# Minibinder variants against the SMAD6 MH1 domain

The target was the MH1 domain of human Mothers against decapentaplegic homolog 6 (SMAD6).

Target sequence: AALEPAGGGRSREARSRLLLLEQELKTVTYSLLKRLKERSLDTLLEAVESRGGVPGGCVLVPRADLRLGGQPAPPQLLLGRLFRWPDLQHAVELKPLCGCHSFAAAADGPTVCCNPYHFSRLCGPESP

Starting binder: LSRIARILRRIVQRPGEEIERDSVHISYLRVVHVPTKHGFIITVWLFDRDTGETVEFRFEFHQ

The two are predicted to dock like this:
Amino acid sequence: AALEPAGGGRSREARSRLLLLEQELKTVTYSLLKRLKERSLDTLLEAVESRGGVPGGCVLVPRADLRLGGQPAPPQLLLGRLFRWPDLQHAVELKPLCGCHSFAAAADGPTVCCNPYHFSRLCGPESP
Amino acid sequence: LSRIARILRRIVQRPGEEIERDSVHISYLRVVHVPTKHGFIITVWLFDRDTGETVEFRFEFHQ
């Protein structure tokens, strides 16, 4: 169900934009998670629940399919933003760790690792 | 909780952090996941810093 606005025009407009973004994020993320094989889903679950204490192996997904607000949302950007850095805006801020498939893979290859604990961020703190 | 629900629970627990989206000051307070017979519901609470109100919305996912 959609969010019911309660405030004035500026607050209602702001909530409406945020709700649409959150709905899109949830839909895109849910679709991605539904397509993962069981092993990949288990790997991602353990990584995020442990907050990187057990990062696990790569979680490989197709590179080309995701859009957020009409713009390309690379899978590593989406999950990095959602699980680690809510102010993350661009995939170029992310650097794969040397043990990750994405470290050695061509930047335009067909798959990318989306495990958020297989990347570091150039200038941002991890979430509090 | 299903594995997907447990993962989604982790992506929205950012107490006190302000979300910068255009000119809006919304704090993302918490998320609760509730299983249903058709899938699950995720309820999100946002704090609107402009009005001081907490705003609730929910998403229902079907399996």
């Amino acid at each position: 169900a959609a969010l019911e606005p309660a405030g004035g025009g500026r607050s209602r407009e702001a909530r409406s934009r945020l709700l649409l973004l959150e709905q899109e994020l949830k839909t895109v993320t849910y679709s991605l998670l539904k397509r993962l094989k069981e092993r990949s889903l288990d790997t991602l679950l353990e990584a995020v629940e442990s907050r990187g204490g057990v990062p696990g192996g790569c979680v490989l997904v197709p590179r080309a399919d995701l859009r957020l607000g009409g713009q390309p949302a690379p899978p590593q950007l989406l999950l990095g933003r959602l699980f680690r850095w809510p102010d993350l805006q661009h995939a170029v801020e992310l650097k794969p760790l040397c043990g990750c498939h994405s470290f050695a893979a061509a930047a335009d290859g067909p798959t990318v690792c989306c495990n958020p604990y297989h990347f570091s961020r150039l200038c941002g703190p991890e979430s509090p | 909780l299903s594995r997907i629900a447990r993962i989604l629970r982790r992506i929205v627990q950012r107490p006190g952090e302000e979300i910068e989206r255009d000119s809006v000051h919304i704090s993302y307070l918490r998320v609760v996941h509730v299983p249903t017979k058709h899938g699950f519901i995720i309820t999100v609470w946002l704090f609107d810093r402009d009005t001081g109100e907490t705003v609730e919305f929910r998403f229902e996912f079907h399996q």

Every complex described here was modeled, and every binding outcome was predicted from those models rather than measured.

## The binder's helix and strands

The first variant made three edits in the binder's helix, I4V/R6F/I7W. The starting design, which served as the reference, had no reliable placement on the target, so none of its residues could be assigned contacts. The variant was a poorer predicted binder, and it could not be placed either. Two new aromatic rings may have been hard to accommodate, but no single edit could be blamed.

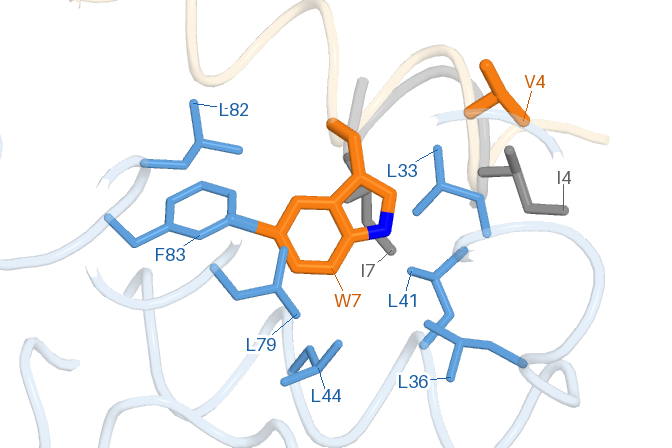
Binder edits I7W and I4V with target L33, L36, L41, L44, L79, L82 and F83, showing old side chains in gray, new ones in orange and target residues in blue. Only one of the repeated predictions is pictured each time, with dashes for its possible hydrogen bonds; a bond that most other predictions lack is treated as absent in the text.

R21I/F40V removed a charge from the binder's helix and an aromatic ring from its second strand, neither with known partners. The pair was expected to reduce affinity, though with some doubt. The binding mode remained unsettled, leaving no contacts to explain the result.

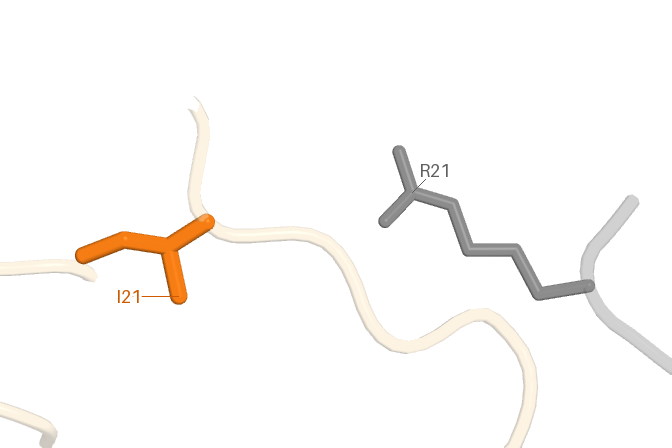
Binder edit R21I, with the old binder laid onto the new pose and no target residue near enough to draw.

R58A/Q63L replaced an arginine in the binder's third strand and the glutamine at its C terminus, again without assignable contacts. Predicted affinity stayed about level. Making these two positions nonpolar did not produce a defined interface.

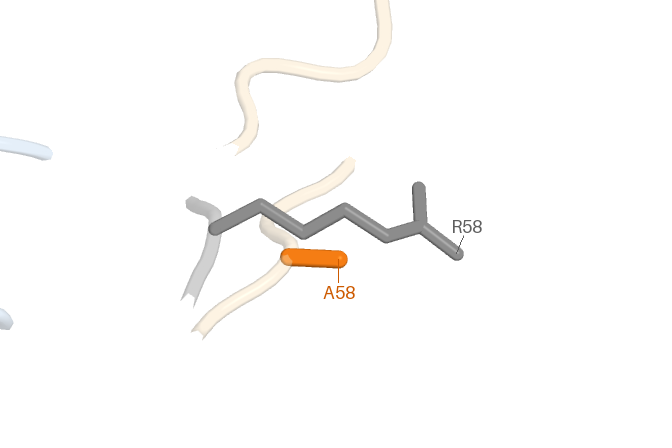
Binder edit R58A, with the old binder superposed on the new pose and no target residue within drawing range.

In R3S/L8W/E53Y, the binder gave up a helix arginine and a third-strand glutamate, while a helix leucine became tryptophan. This combination was expected to reduce affinity. No dependable complex emerged, so the lost charges and the added bulk both remained possible causes.

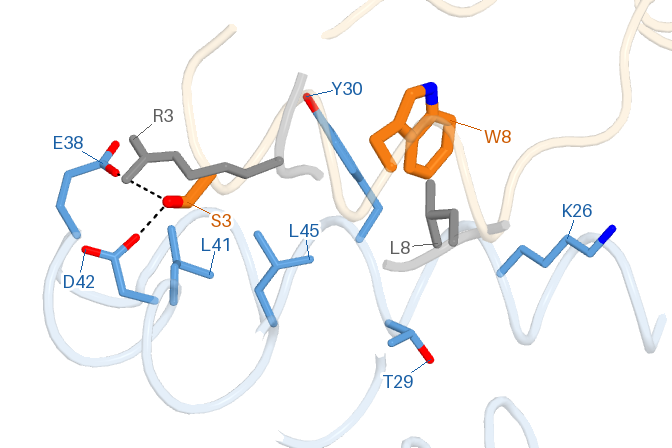
Binder edits R3S and L8W with target K26, T29, Y30, E38, L41, D42 and L45.

F61Y added a hydroxyl to a ring in the binder's third strand whose surroundings were undefined. It probably made a poorer predicted binder. Burying a hydroxyl without a hydrogen-bond partner is costly, but the model was too uncertain to show whether that happened here.

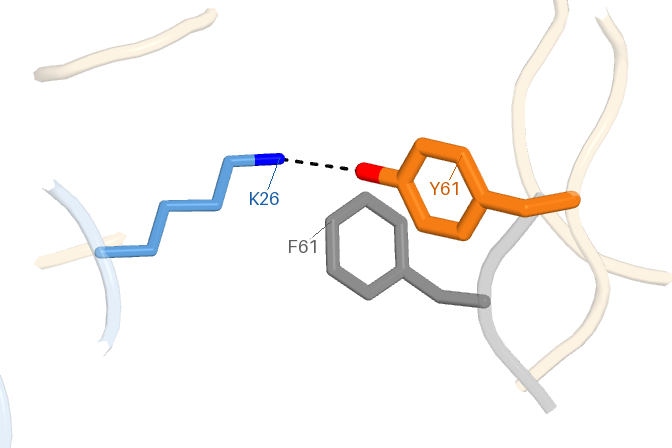
Binder edit F61Y beside target K26, with the old binder laid onto the new pose.

On the same strand, F57H exchanged another phenylalanine of unknown contacts for a smaller, more polar ring. Expected affinity was essentially unchanged. With neither design convincingly docked, this said little about what the position would need in a formed interface.

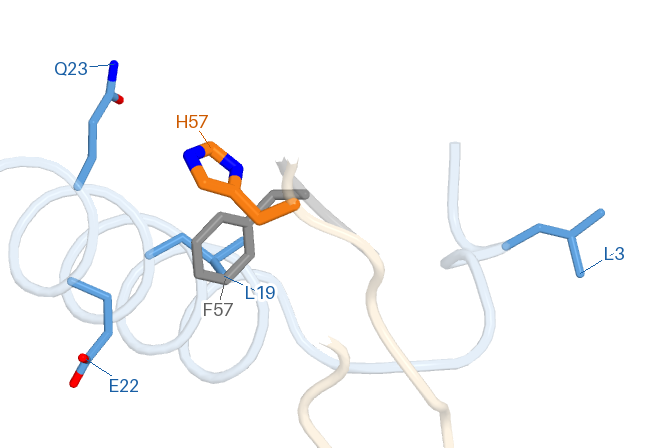
Binder edit F57H with target L3, L19, E22 and Q23.

R10S/F59M shortened an arginine in the binder's helix and replaced a third-strand ring with a flexible chain. Neither old residue had established partners. The result was probably a poorer predicted binder, and its uncertain placement offered no structural explanation.

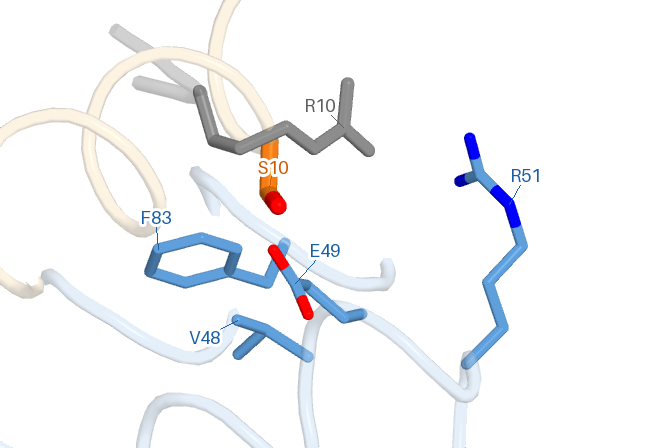
Binder edit R10S with target V48, E49, R51 and F83.

R3K/R10S/V55I combined the same serine with conservative edits in the binder's helix and third strand. Predicted binding was about equal to that of the reference, although this variant did adopt a defined pose. Binder K3 formed salt bridges with target E38 and D42 and lay against E38 and L45. Binder S10 touched target V48 and F83, while I55 found no consistent partner. The lysine appeared to suit the acidic patch, but plausible contacts did not amount to a gain, and the edits were not kept.

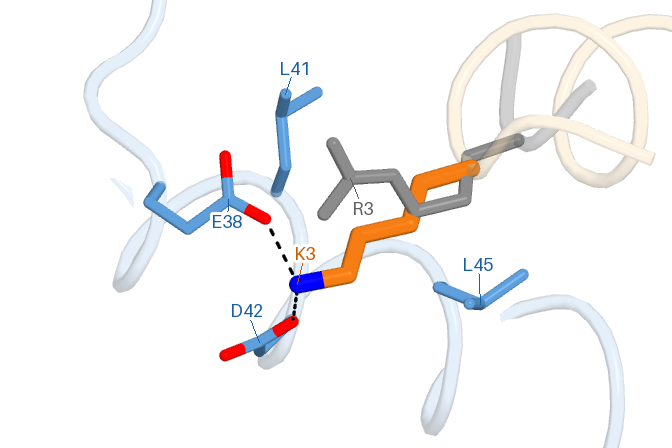
Binder edit R3K with target E38, L41, D42 and L45.

L8V/R10F/R21M trimmed a leucine and made two arginines hydrophobic, all in the binder's helix, which was still unplaced in the reference. The predictions leaned toward reduced affinity. The variant had no trustworthy contacts, so added hydrophobicity in this combination was apparently not enough to seat the helix.

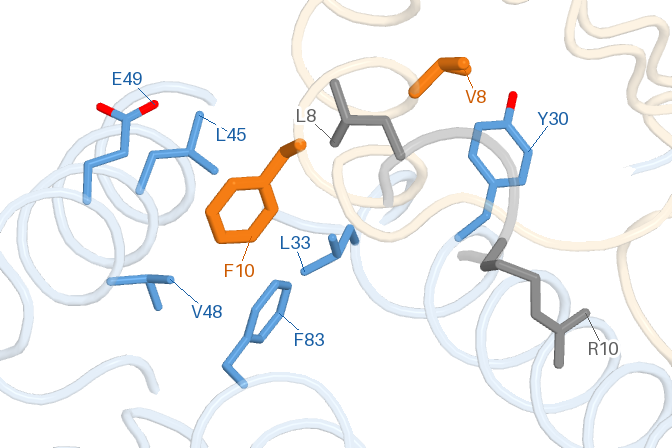
Binder edits R10F and L8V with target Y30, L33, L45, V48, E49 and F83, the old binder overlaid on the new pose.

## The binder's loops and their flanking segments

D22Y/D50L removed two binder aspartates with no assigned partners, one at the end of the helix and one in the loop between the second and third strands. This was likely a poorer predicted binder. Its orientation on the target was unresolved, and so was the cause.

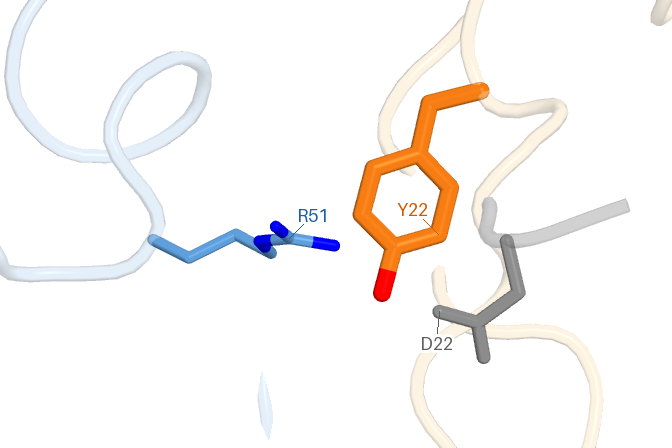
Binder edit D22Y near target R51, with the old binder superposed on the new pose.

R6N/L8M/E53D neutralized an arginine and exchanged a leucine in the binder's helix, and shortened an acid in its third strand. Together the edits were expected to reduce affinity. All three positions had also been changed in earlier unfavorable variants, but without contacts or single edits their roles could not be separated.

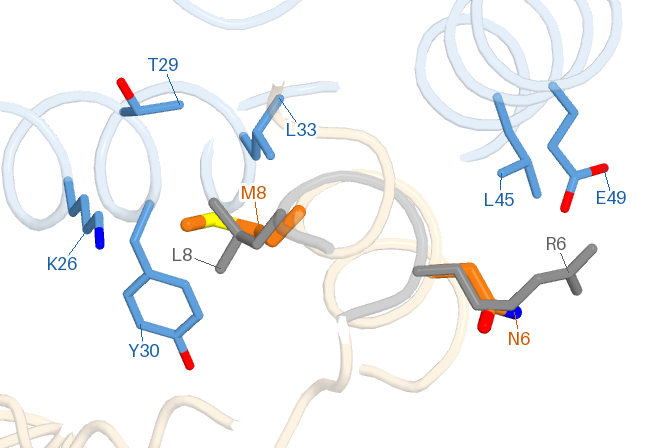
Binder edits L8M and R6N with target K26, T29, Y30, L33, L45 and E49.

I7L/V24S/V55Q altered the branching of a binder helix residue and made two valines polar, one in the loop after the helix and one in the third strand. The old contacts were unknown. The variant was neither a better nor a poorer predicted binder, and it too lacked a clear binding mode.

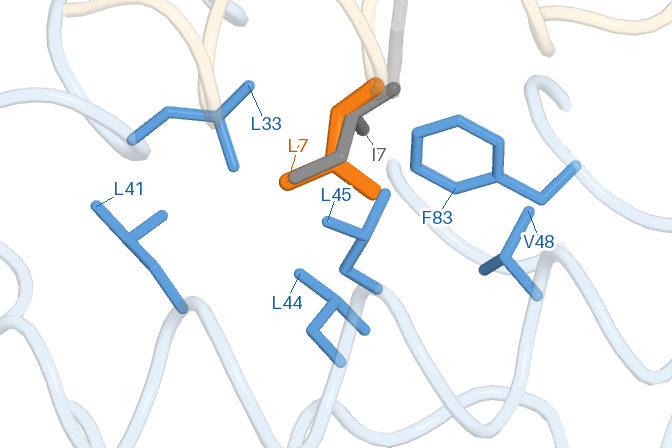
Binder edit I7L with target L33, L41, L44, L45, V48 and F83.

S23L/V55I enlarged a serine in the loop after the binder's helix and a valine in its third strand, neither with defined contacts. This variant was a far better predicted binder and became the reference. In a now well-defined complex, binder L23 rested on target E13 and A14, and binder I55 on target S11 and R15.

Both side chains thus met the same stretch of target helix, where an alanine and the aliphatic parts of polar residues offer nonpolar surface. Covering it from two positions may have anchored the binder. V55I had brought no net gain alongside R3K/R10S, but S23L was never tried alone, so the credit belonged to the pair.

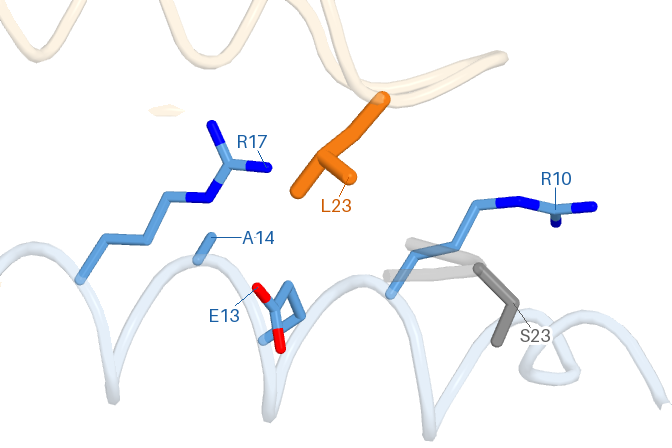
Binder edit S23L with target R10, E13, A14 and R17, the old binder laid onto the new pose.

## The target's hydrophobic face and charged rim

R10N/E18R changed two residues in the binder's helix. In the reference, binder R10 lay against target V48, R51 and F83 and hydrogen-bonded to the V48 backbone, with its positive charge close to that of R51. Binder E18 touched target P86. The edits were expected to leave affinity about the same and were not retained.

Binder N10 kept the contacts with target V48 and F83, and R18 still met target P86. Elsewhere, binder L8 and D50 gained target T29 and E4, respectively, while binder I4, I7 and I19 lost target Y30, L33 and A14. Any relief of repulsion may have been canceled by the lost hydrogen bond and by binder R14 now lying near target R51.

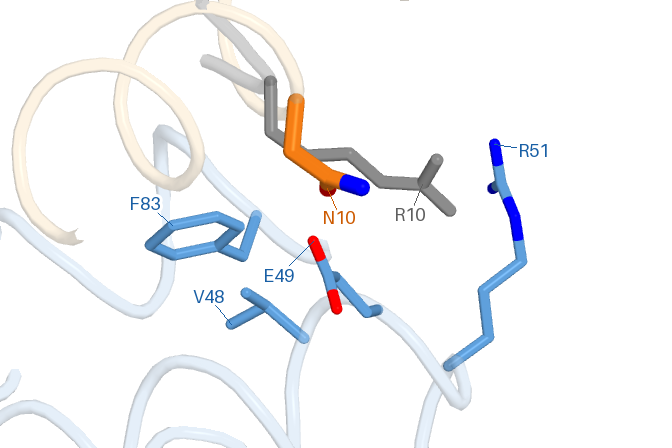
Binder edit R10N with target V48, E49, R51 and F83.

R3K/E18R/F59M involved both the helix and the sheet. Binder R3 had contacted target L41 and formed a salt bridge with D42, binder E18 had touched target P86, and binder F59 had covered target L18, L21, E22 and L25. Predicted affinity hardly moved, and the reference stood.

Binder K3 kept the arginine's partners and added target L45 and a salt bridge to E38. Binder R18 stayed on target P86, and M59 retained all the ring's partners except target L25. The extra salt bridge brought no net benefit, perhaps because exposed ion pairs compete with water.

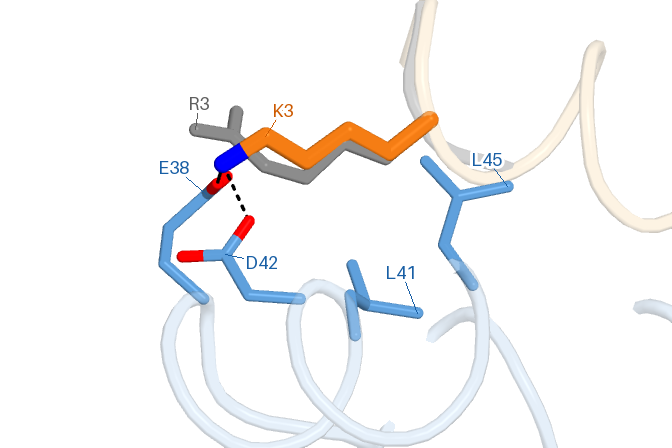
Binder edit R3K alongside target E38, L41, D42 and L45.

F59M was then made alone, replacing the binder ring that lay across target L18, L21, E22 and L25. The edit was expected to enhance affinity and was carried into the reference. Methionine touched target L18, L21 and E22 but not L25, so the contacts alone did not explain the gain. Its flexible chain may have fitted more comfortably against the target helix. Any such benefit depended on context, since it was not evident with R3K/E18R, or with R10S in the starting design.

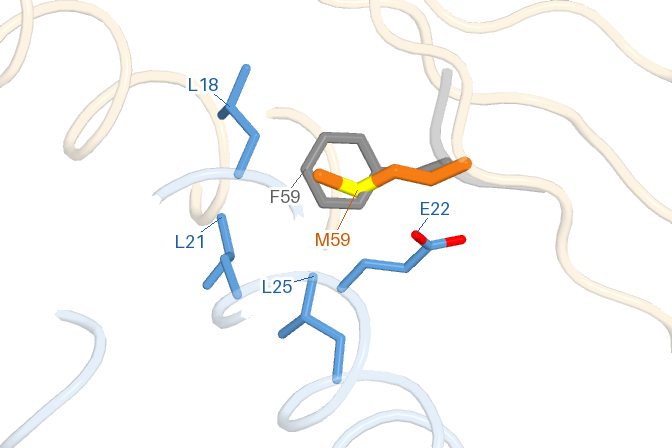
Binder edit F59M with target L18, L21, E22 and L25.

I7L changed a binder helix residue that sat among target L33, L44 and L45. The variant was a far poorer predicted binder and was set aside. It could no longer be placed reliably on the target. Because the two side chains differ only in branching, the likeliest inference was that this leucine cluster needed isoleucine's particular shape. The same edit had seemed harmless within I7L/V24S/V55Q, perhaps because the reference then had no settled interface to lose.

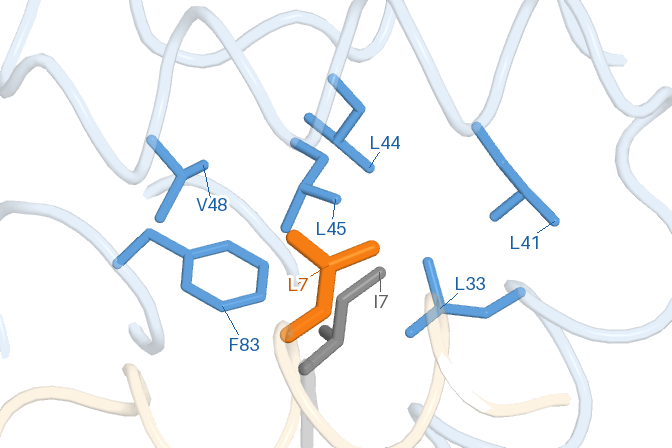
Binder edit I7L among target L33, L41, L44, L45, V48 and F83.

R10N/P15L/E18R made three edits along the binder's helix. Binder R10 had contacted target V48, F83 and the like-charged R51, with a hydrogen bond to the V48 backbone. Binder P15 had touched target L21, and E18 had only grazed target R17 and P86. The combination gave a better predicted binder and became the reference.

Binder L15 spread across target R17, L18 and L21, while N10 kept target V48 and F83 and R18 rested on target P86. Binder I11 gained target L21 as binder V12 and M59 lost it, and binder D22 stopped packing against target R17. Binder R14 picked up a hydrogen bond to the target V48 backbone, though it also came near R51.

Leucine offers more nonpolar surface than proline and restores a backbone NH to the helix, either of which could have helped. The earlier neutral result for R10N/E18R pointed toward P15L, but that variant lacked M59, so the comparison did not isolate it.

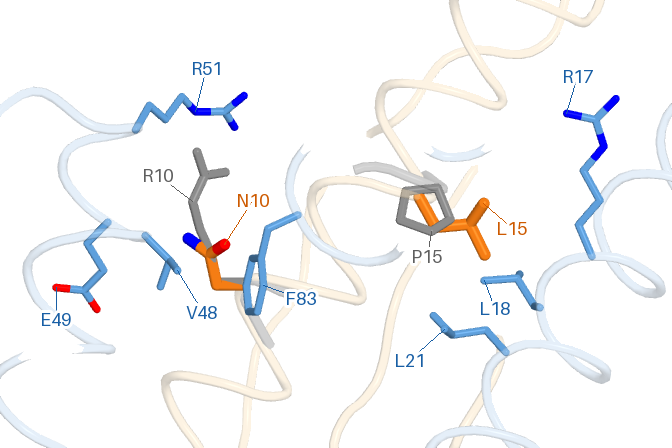
Binder edits R10N and P15L with target R17, L18, L21, V48, E49, R51 and F83.

## The interface as a whole

The best design overall carried R10N/P15L/E18R/S23L/V55I/F59M. It was a far better predicted binder than the starting design, and its modeled interface was well defined.

Final binder: LSRIARILRNIVQRLGERIERDLVHISYLRVVHVPTKHGFIITVWLFDRDTGETIEFRMEFHQ

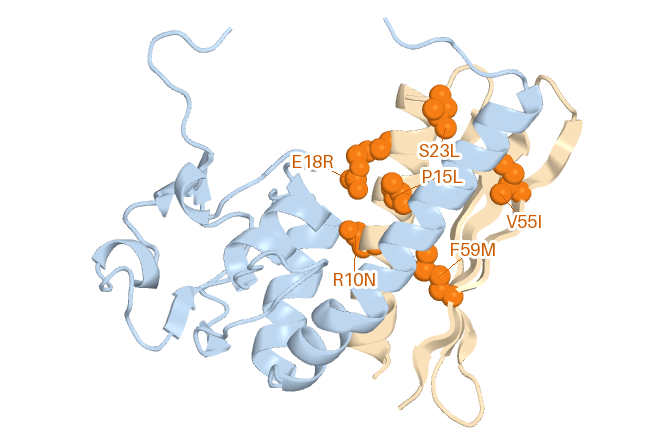
The whole final complex, with the target pale blue, the binder pale orange and the side chains that differ from the start shown as orange spheres.

The predictions favored a helix presenting aliphatic side chains to the target's leucine-rich face. Binder I4, I7 and L8 gathered around target L33, binder I11 met target L21, L25, L82 and F83, and binder L15 and I19 covered target R17 and L18. Position 7 gave the clearest evidence that shape mattered, with isoleucine strongly preferred to leucine. The largest predicted gain came from binder L23 and I55 together, set against the target helix from S11 to R15.

Along the sheet, the favored design placed binder F57 and M59 on target L18 and E22, with flexible methionine preferred to a ring at position 59. Binder F61 lay on target L25, K26 and Y30, flanked by backbone hydrogen bonds from binder E60 and H62.

At the rim, the best model mostly paired opposite charges. Binder R3 met target E38 and D42, and binder R6 met target E49. The binder's acidic E17, D22, D50 and E53 met target R51, R17, R10 and R15, respectively. Binder R14 hydrogen-bonded to target Y117 and the backbones of V48 and F83, while a neutral asparagine sufficed at binder position 10. None of these polar contacts was tested by a single edit.

The predictions argued most firmly against reshaping binder I7, and tentatively against adding a hydroxyl at F61. They also disfavored combinations that put tryptophan at binder position 7 or 8 or removed the positive charge at 3 or 6. Overall, they favored closely fitting hydrophobic side chains along the target's helices, bordered by complementary charges.